# Antibody variants at the cysteine-bearing loops of HypA

A lone lysine stood out at this site on the hydrogenase maturation factor HypA. It sat in a loop beside a cysteine, the only basic residue in a patch of loops and strands that faced an antibody Fv.

Target sequence: MHEQAFIDKIIEQASAQGEIESVFLEIGELAHVPGEELVSSFRIRVSWKIDWKEIPAQVECDCGFSGHPTILERGHDHFMIECPKCKGMPVIVAGTDIKLVSVRVK

Starting Fv: VH: QVQLVQSGAEVKKPGASVKVSCKASGYTYTDLATHWVRQAPGQGLEWMGHIGDEEGFLKYAPRLQDRVTMTRDTSTSTVYMELSSLRSEDTAVYYCARGDPENMRQYWGQGTTVTVSS VL: DVVMTQSPLSLPVTLGQPASISCKSSQSVLYSEGNTELHWFQQRPGQSPRRLIYKASNRDSGVPDRFSGSGSGTDFTLKISRVEAEDVGVYYCMQSLQNPATFGQGTRLEIK

Predicted starting complex, target first:
Amino acid sequence: MHEQAFIDKIIEQASAQGEIESVFLEIGELAHVPGEELVSSFRIRVSWKIDWKEIPAQVECDCGFSGHPTILERGHDHFMIECPKCKGMPVIVAGTDIKLVSVRVK
Amino acid sequence: QVQLVQSGAEVKKPGASVKVSCKASGYTYTDLATHWVRQAPGQGLEWMGHIGDEEGFLKYAPRLQDRVTMTRDTSTSTVYMELSSLRSEDTAVYYCARGDPENMRQYWGQGTTVTVSS
Amino acid sequence: DVVMTQSPLSLPVTLGQPASISCKSSQSVLYSEGNTELHWFQQRPGQSPRRLIYKASNRDSGVPDRFSGSGSGTDFTLKISRVEAEDVGVYYCMQSLQNPATFGQGTRLEIK
């Protein structure tokens, strides 16, 4: 599935640090894979402790709005958003990434 | 109705700081970004950054980020821009701007002249 | 930084005639289909800037319909179908997709 490629990359990055005890992830609200699904799949693949935090989506709109978008639809590799003020299509400035923030080795 | 009113002209020496205010009135919405743009004498426009109404939502132009600070006072509908370590090339008119989503229009303050001279 | 290059820099125009201002960006300013982060501003003598066009082709409220914007990718145009005396001033394009937002050098429109 889509999340396996992201998990492969995280495992590669983390394992370069040594024998892993835990990892901490920041997962965007509008990331390619929803955070709970990504983490559930990750826990099947490794015995590591996996801590994580959702990073809220943030947008900027030419109408002058800057903040959290209205999220109309969300799925795997799919989301639909709009500006909560003008209903136009805003530019996403945060909340789409999946980041390995820290690693604890044994 | 909708209006942005800026603080008055400033004269500063090199190395000092300046703090310009921008007070909004007549707006229906309170969760809007305020942008700062400056214009040196006889020159074009330079975007400096913006501050949203939500705490911590800030973006600064990279070349100014070490010297600029933007803050807000939501109780007075006022945004502040502070520029430190002033140089002669900071001499400019400083503008604030905000959108109005209800009318799909952008409003600008009247401008604040800042002169940096030794 | 995305460099915005305007031409001409000086534009003398006869009243009632059309005017056209070009803006070219050093990289694409297309965010998504139908969402191009290219905007046009007018600054009349002694006044604050005023947005005319957002997202390449949409007029701000209160902007006369003689102003129109077009273009895509990196090549954009502001047109004034019939220049009026109140159109004297400097016109700037601006991109807001990449940080920092950047303006073109400006095009000075004058009545000849």

All structures and binding changes described here were computed, and none was measured at the bench. Binder residues carry a VH or VL label and target residues carry none, with numbering running sequentially along each chain rather than by an antibody scheme.

## The charged loop residues K85 and D62

The starting design served as the current lead. The first candidate carried VH D31→Y in CDR-H1, where the aspartate formed a salt bridge with K85. Compared with the lead, it was predicted to reduce affinity sharply. No reliable bound arrangement emerged, plausibly because a bulky, neutral ring could not replace the charge pairing.

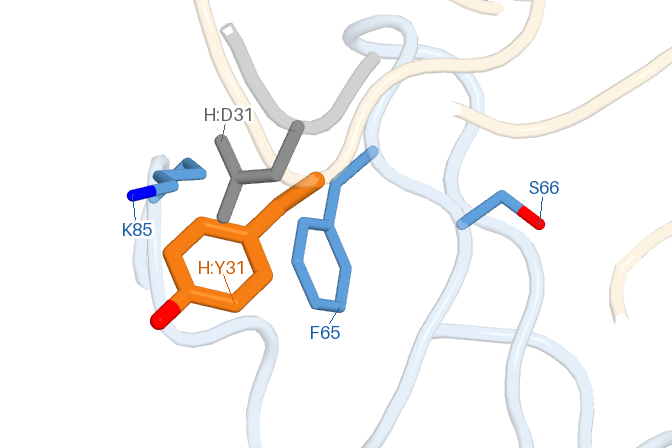
VH D31→Y overlaid on the earlier pose near F65, S66 and K85, with the old side chain gray, the new one orange and target residues blue. In every panel, a dashed line is a polar contact in that particular model; the discussion ignores those that don't recur across predictions.

VL K55→E reversed the charge of a CDR-L2 lysine that lay against D62 and hydrogen-bonded to the M89 backbone. The mutation was expected to weaken binding greatly. The complex could not be modelled with confidence. Glutamate probably both lost the hydrogen bond and repelled D62.

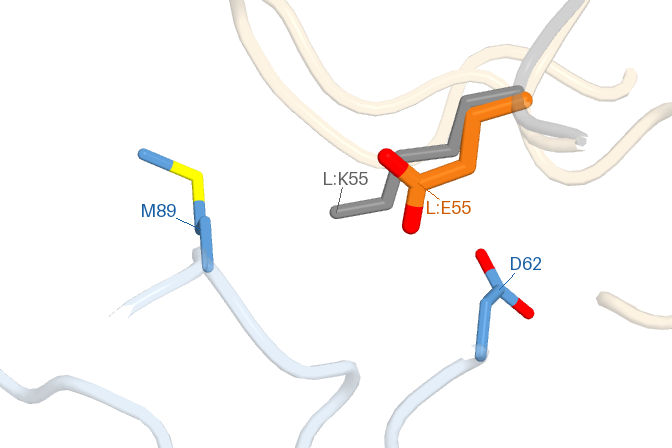
VL K55→E overlaid on the earlier pose, with D62 and M89.

## CDR-H1 beside G64

VH L32→I altered a residue that only grazed G64 and F65. Predicted affinity improved, and this candidate became the current lead. Isoleucine settled against G64, while VH D31 gained a backbone-to-backbone hydrogen bond with S66 and VH Y29 lost contact with K85. Branching nearer the backbone may have fitted the loop more closely to the target strand.

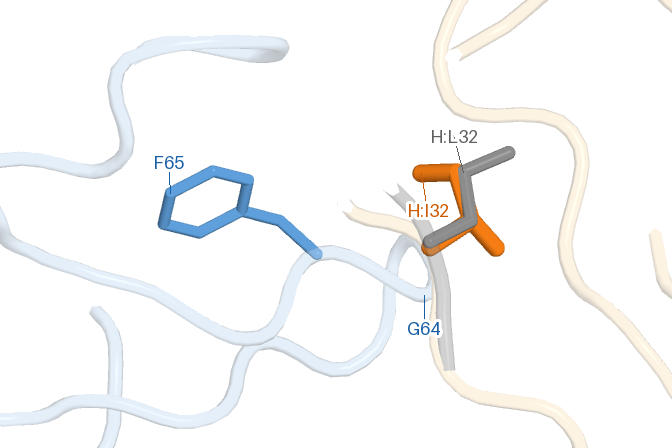
VH L32→I beside G64 and F65.

VH I32→T then replaced that isoleucine on G64. With threonine swapped in, the Fv ended up a far weaker binder in the prediction. Its placement became uncertain. Threonine kept the branching, so the position seemed to need nonpolar bulk as well.

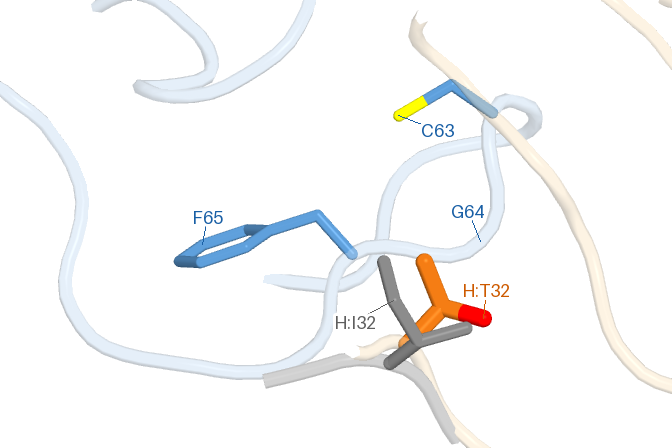
VH I32→T superposed on the earlier pose, with C63, G64 and F65.

## CDR-H3 around C63

VH P101→V removed a proline that rested on C63 and K85. Its computed effect on binding, relative to the current lead, was a large reduction. There was no dependable pose to inspect, but the proline ring may have held CDR-H3 in a shape that met both target loops.

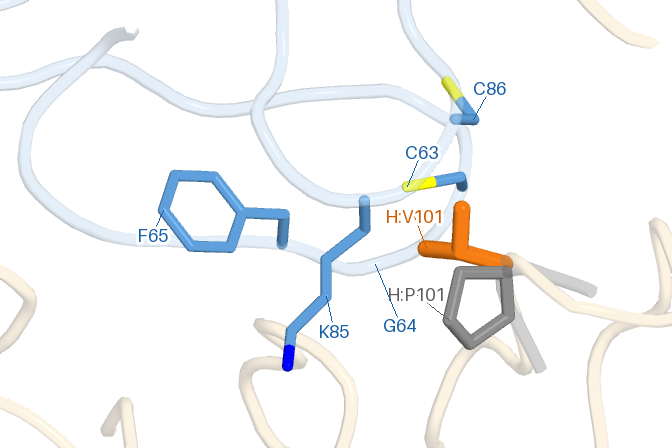
VH P101→V overlaid on the earlier pose, with C63, G64, F65, K85 and C86.

VH M104→Y exchanged a methionine that also lay on C63. This candidate was predicted to have much lower affinity than the lead. Its contacts could not be assigned, though a rigid ring perhaps failed to fit where a flexible chain had.

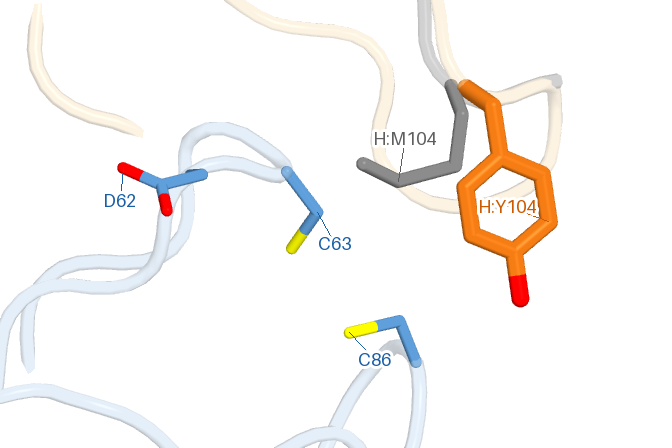
VH M104→Y superposed on the earlier pose near D62, C63 and C86.

VH D100→I changed an aspartate that just brushed C63. It was expected to weaken binding severely. No trustworthy complex resulted, and so faint an original contact did not explain the loss.

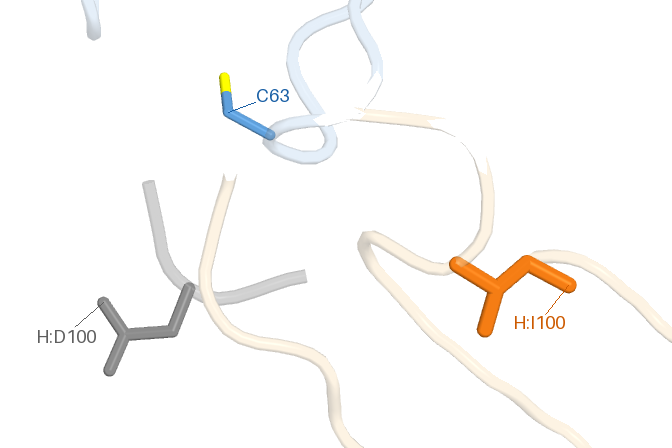
VH D100→I overlaid on the earlier pose beside C63.

## The strands bearing Q58, S66 and V91

VH F57→S, in CDR-H2, replaced a ring spanning Q58, S66 and G67. Modelled affinity after this mutation was greatly reduced. The Fv found no convincing position, probably because serine was too small to cover that surface.

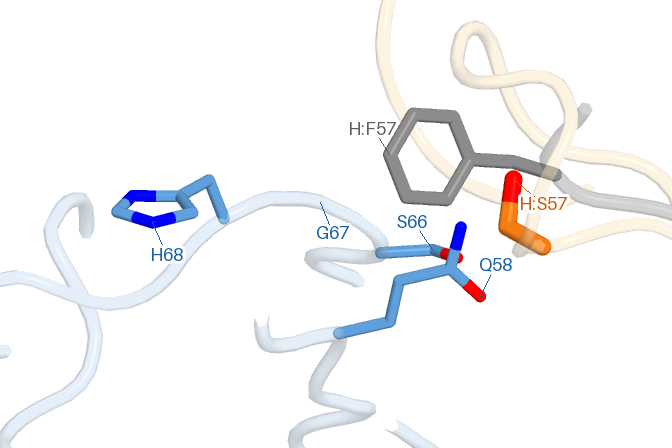
VH F57→S overlaid on the earlier pose, with Q58, S66, G67 and H68.

VL E37→Y changed a CDR-L1 glutamate that touched V91 and sat near the like-charged D62. With tyrosine there, the Fv came out as a much weaker predicted binder. Its binding mode was unresolved. Any relief of repulsion was apparently outweighed, perhaps by the added bulk.

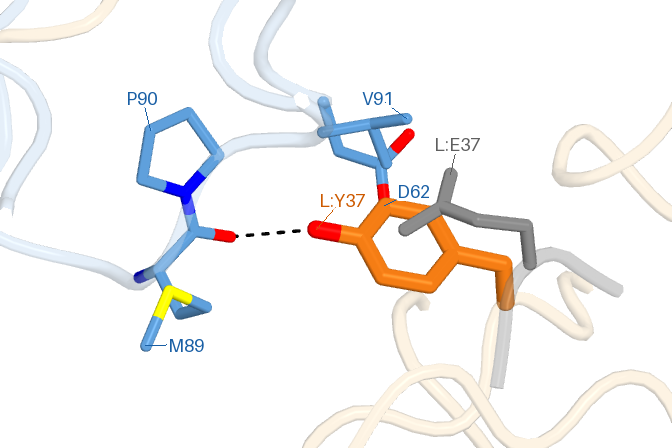
VL E37→Y near D62, M89, P90 and V91.

VH F57→M put a flexible, nonpolar chain in place of the ring over Q58, S66 and G67. What this did to predicted binding was reduce it steeply. No secure pose was obtained, suggesting that hydrophobicity alone could not substitute for a flat ring.

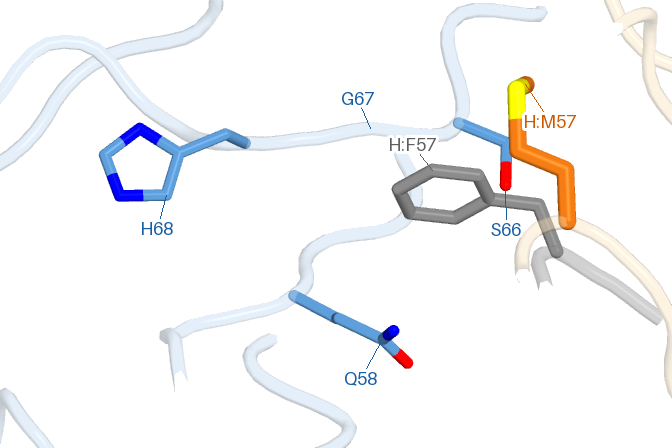
VH F57→M superposed on the earlier pose near Q58, S66, G67 and H68.

VH I32→A shortened the side chain resting on G64. Against the current lead, it was predicted to cut affinity heavily. The bound geometry was unreliable, as with threonine. Glycine has no side chain to offer, so the binder probably had to supply the packing volume.

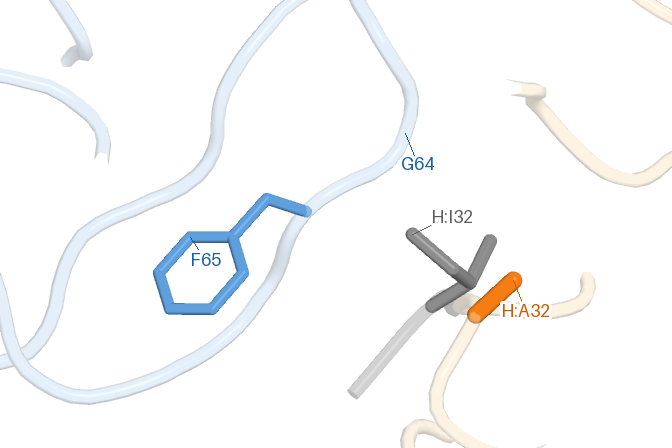
VH I32→A overlaid on the earlier pose beside G64 and F65.

VH F57→H offered Q58, S66 and G67 a smaller, more polar ring in place of phenylalanine. Binding was expected to be far weaker. The interface could not be defined. Taken with serine and methionine, this suggested that the position needed size, flatness and nonpolar character together.

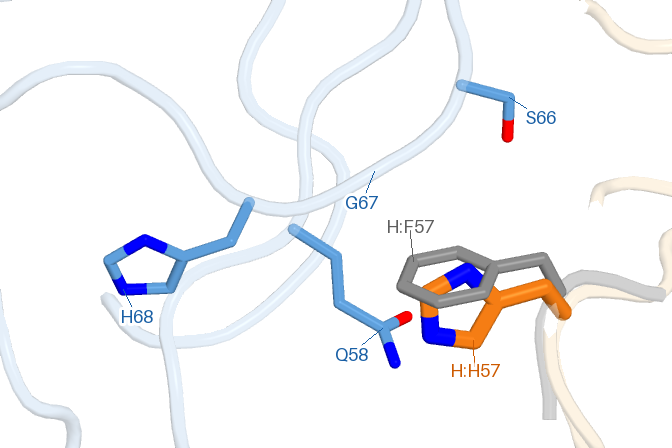
VH F57→H overlaid on the earlier pose, facing Q58, S66, G67 and H68.

## CDR-L1 at M89 and CDR-H1 along the strand

VL N35→Y enlarged a residue in contact with M89. Computed affinity afterwards was reduced. Tyrosine still leaned on M89, and VH D100 gained a backbone-to-backbone hydrogen bond with C63, so the contacts gave no clear explanation. Asparagine hydrogen-bonded to the M89 backbone in some other models, an option tyrosine may have lacked.

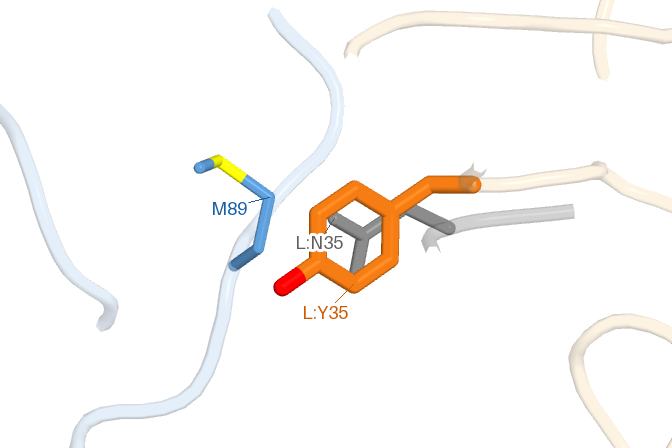
VL N35→Y beside M89.

VH A33→L extended an alanine whose backbone hydrogen-bonded to that of G64. With leucine in place, the Fv was modelled as a stronger binder and became the current lead, retaining VH I32. The hydrogen bond survived, the new side chain reached E60 and S66, and VH M104 picked up C86. Leucine likely filled spare room over the strands without disturbing the backbone pairing.

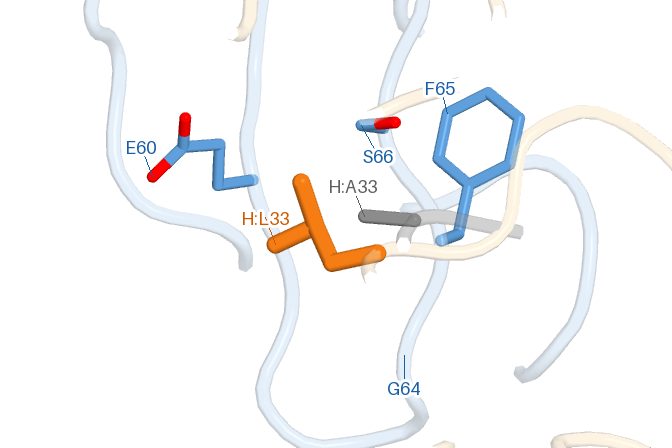
VH A33→L with E60, G64, F65 and S66.

VL E33→P changed a CDR-L1 glutamate that scarcely reached M89. Its effect on predicted binding was essentially nothing, and it was not carried forward. Proline made no lasting target contact, and VL N35 lost the hydrogen bond to the M89 backbone that it had in the current lead. The position appeared peripheral, and that bond alone seemed unlikely to explain the VL N35→Y result.

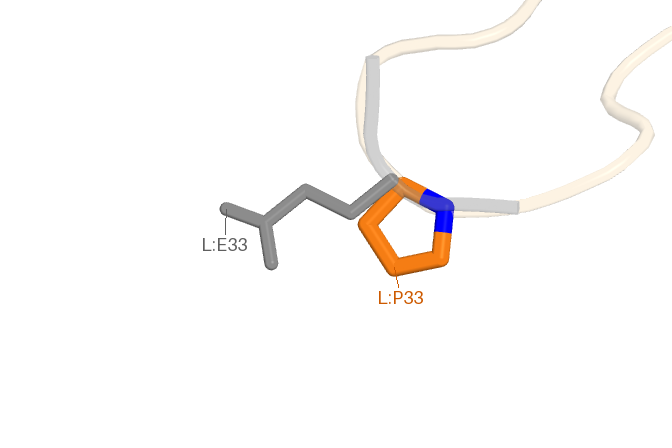
VL E33→P, with no target residue near enough to be drawn.

## CDR-H2 at Q58

VH G56→V added a side chain where glycine made only glancing contact with Q58. Compared with the current lead, it was predicted to enhance affinity, and it took over as lead. Valine sat against Q58, the VH D31 salt bridge to K85 seen at the start reappeared, and VH K59 lost its salt bridge to E60. The added packing on the glutamine probably contributed to the gain.

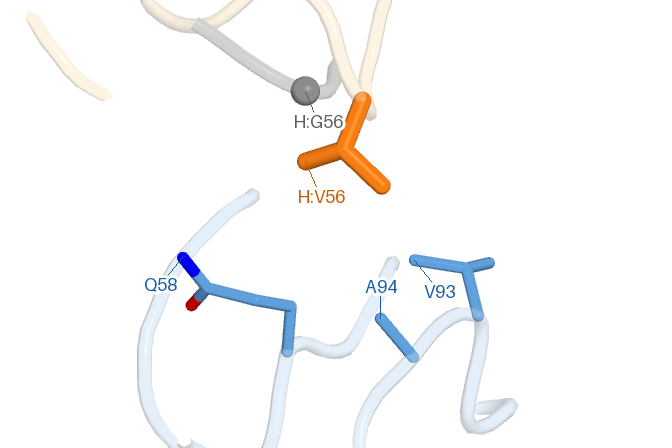
VH G56→V near Q58, V93 and A94.

VH V56→N replaced that valine on Q58 with a polar amide. It was expected to weaken binding, so valine stayed. Asparagine hydrogen-bonded to Q58 instead of packing against it. Both amides could bond to water just as readily, so the new bond may not have repaid the lost nonpolar contact.

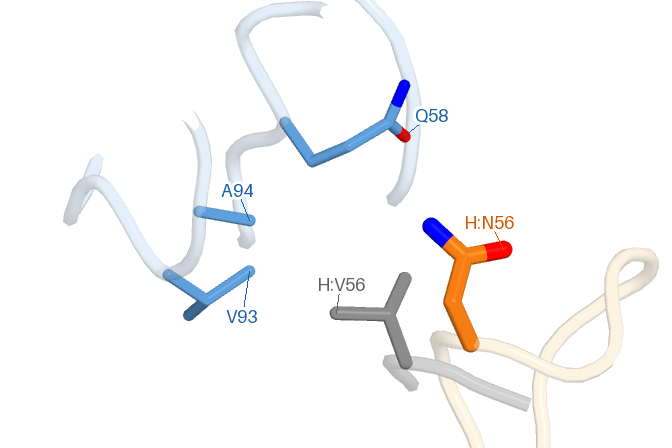
VH V56→N near Q58, V93 and A94.

## The whole interface

The best design overall combined VH L32→I, VH A33→L and VH G56→V. It was predicted to bind far better than the start, with a confidently modelled interface.

Final Fv: VH: QVQLVQSGAEVKKPGASVKVSCKASGYTYTDILTHWVRQAPGQGLEWMGHIGDEEVFLKYAPRLQDRVTMTRDTSTSTVYMELSSLRSEDTAVYYCARGDPENMRQYWGQGTTVTVSS VL: DVVMTQSPLSLPVTLGQPASISCKSSQSVLYSEGNTELHWFQQRPGQSPRRLIYKASNRDSGVPDRFSGSGSGTDFTLKISRVEAEDVGVYYCMQSLQNPATFGQGTRLEIK

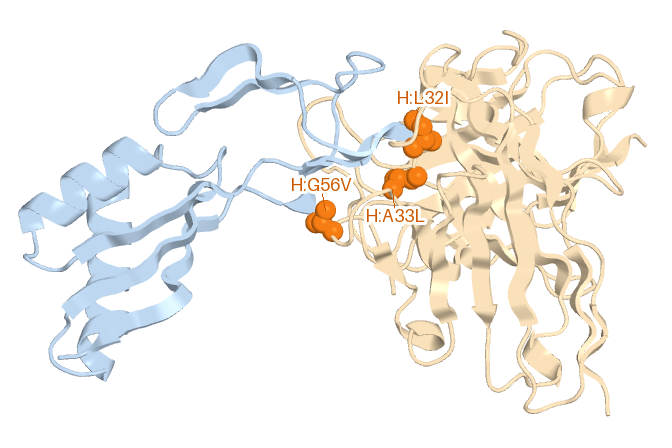
The final complex, with HypA pale blue, the Fv pale orange and the side chains that differ from the start as orange spheres.

Over the target strands, the predictions favored nonpolar packing around backbone hydrogen bonds to G64 and S66. That meant isoleucine at VH 32 against G64, leucine at VH 33 over E60 and S66, valine at VH 56 on Q58, and phenylalanine at VH 57 across Q58, S66 and G67.

At the target loops, they favored keeping an acid at VH 31 for K85, a lysine at VL 55 for D62 and the M89 backbone, and VH D100, VH P101 and VH M104 around C63. VL N35 and VL E37 were also preferred to the tyrosines tried there, despite the glutamate's closeness to D62.

The changes to avoid, by these predictions, were removing or reversing the charge at VH 31 or VL 55, placing bulky rings against the loops, and making the strand-facing side chains smaller or more polar, even in exchange for a hydrogen bond.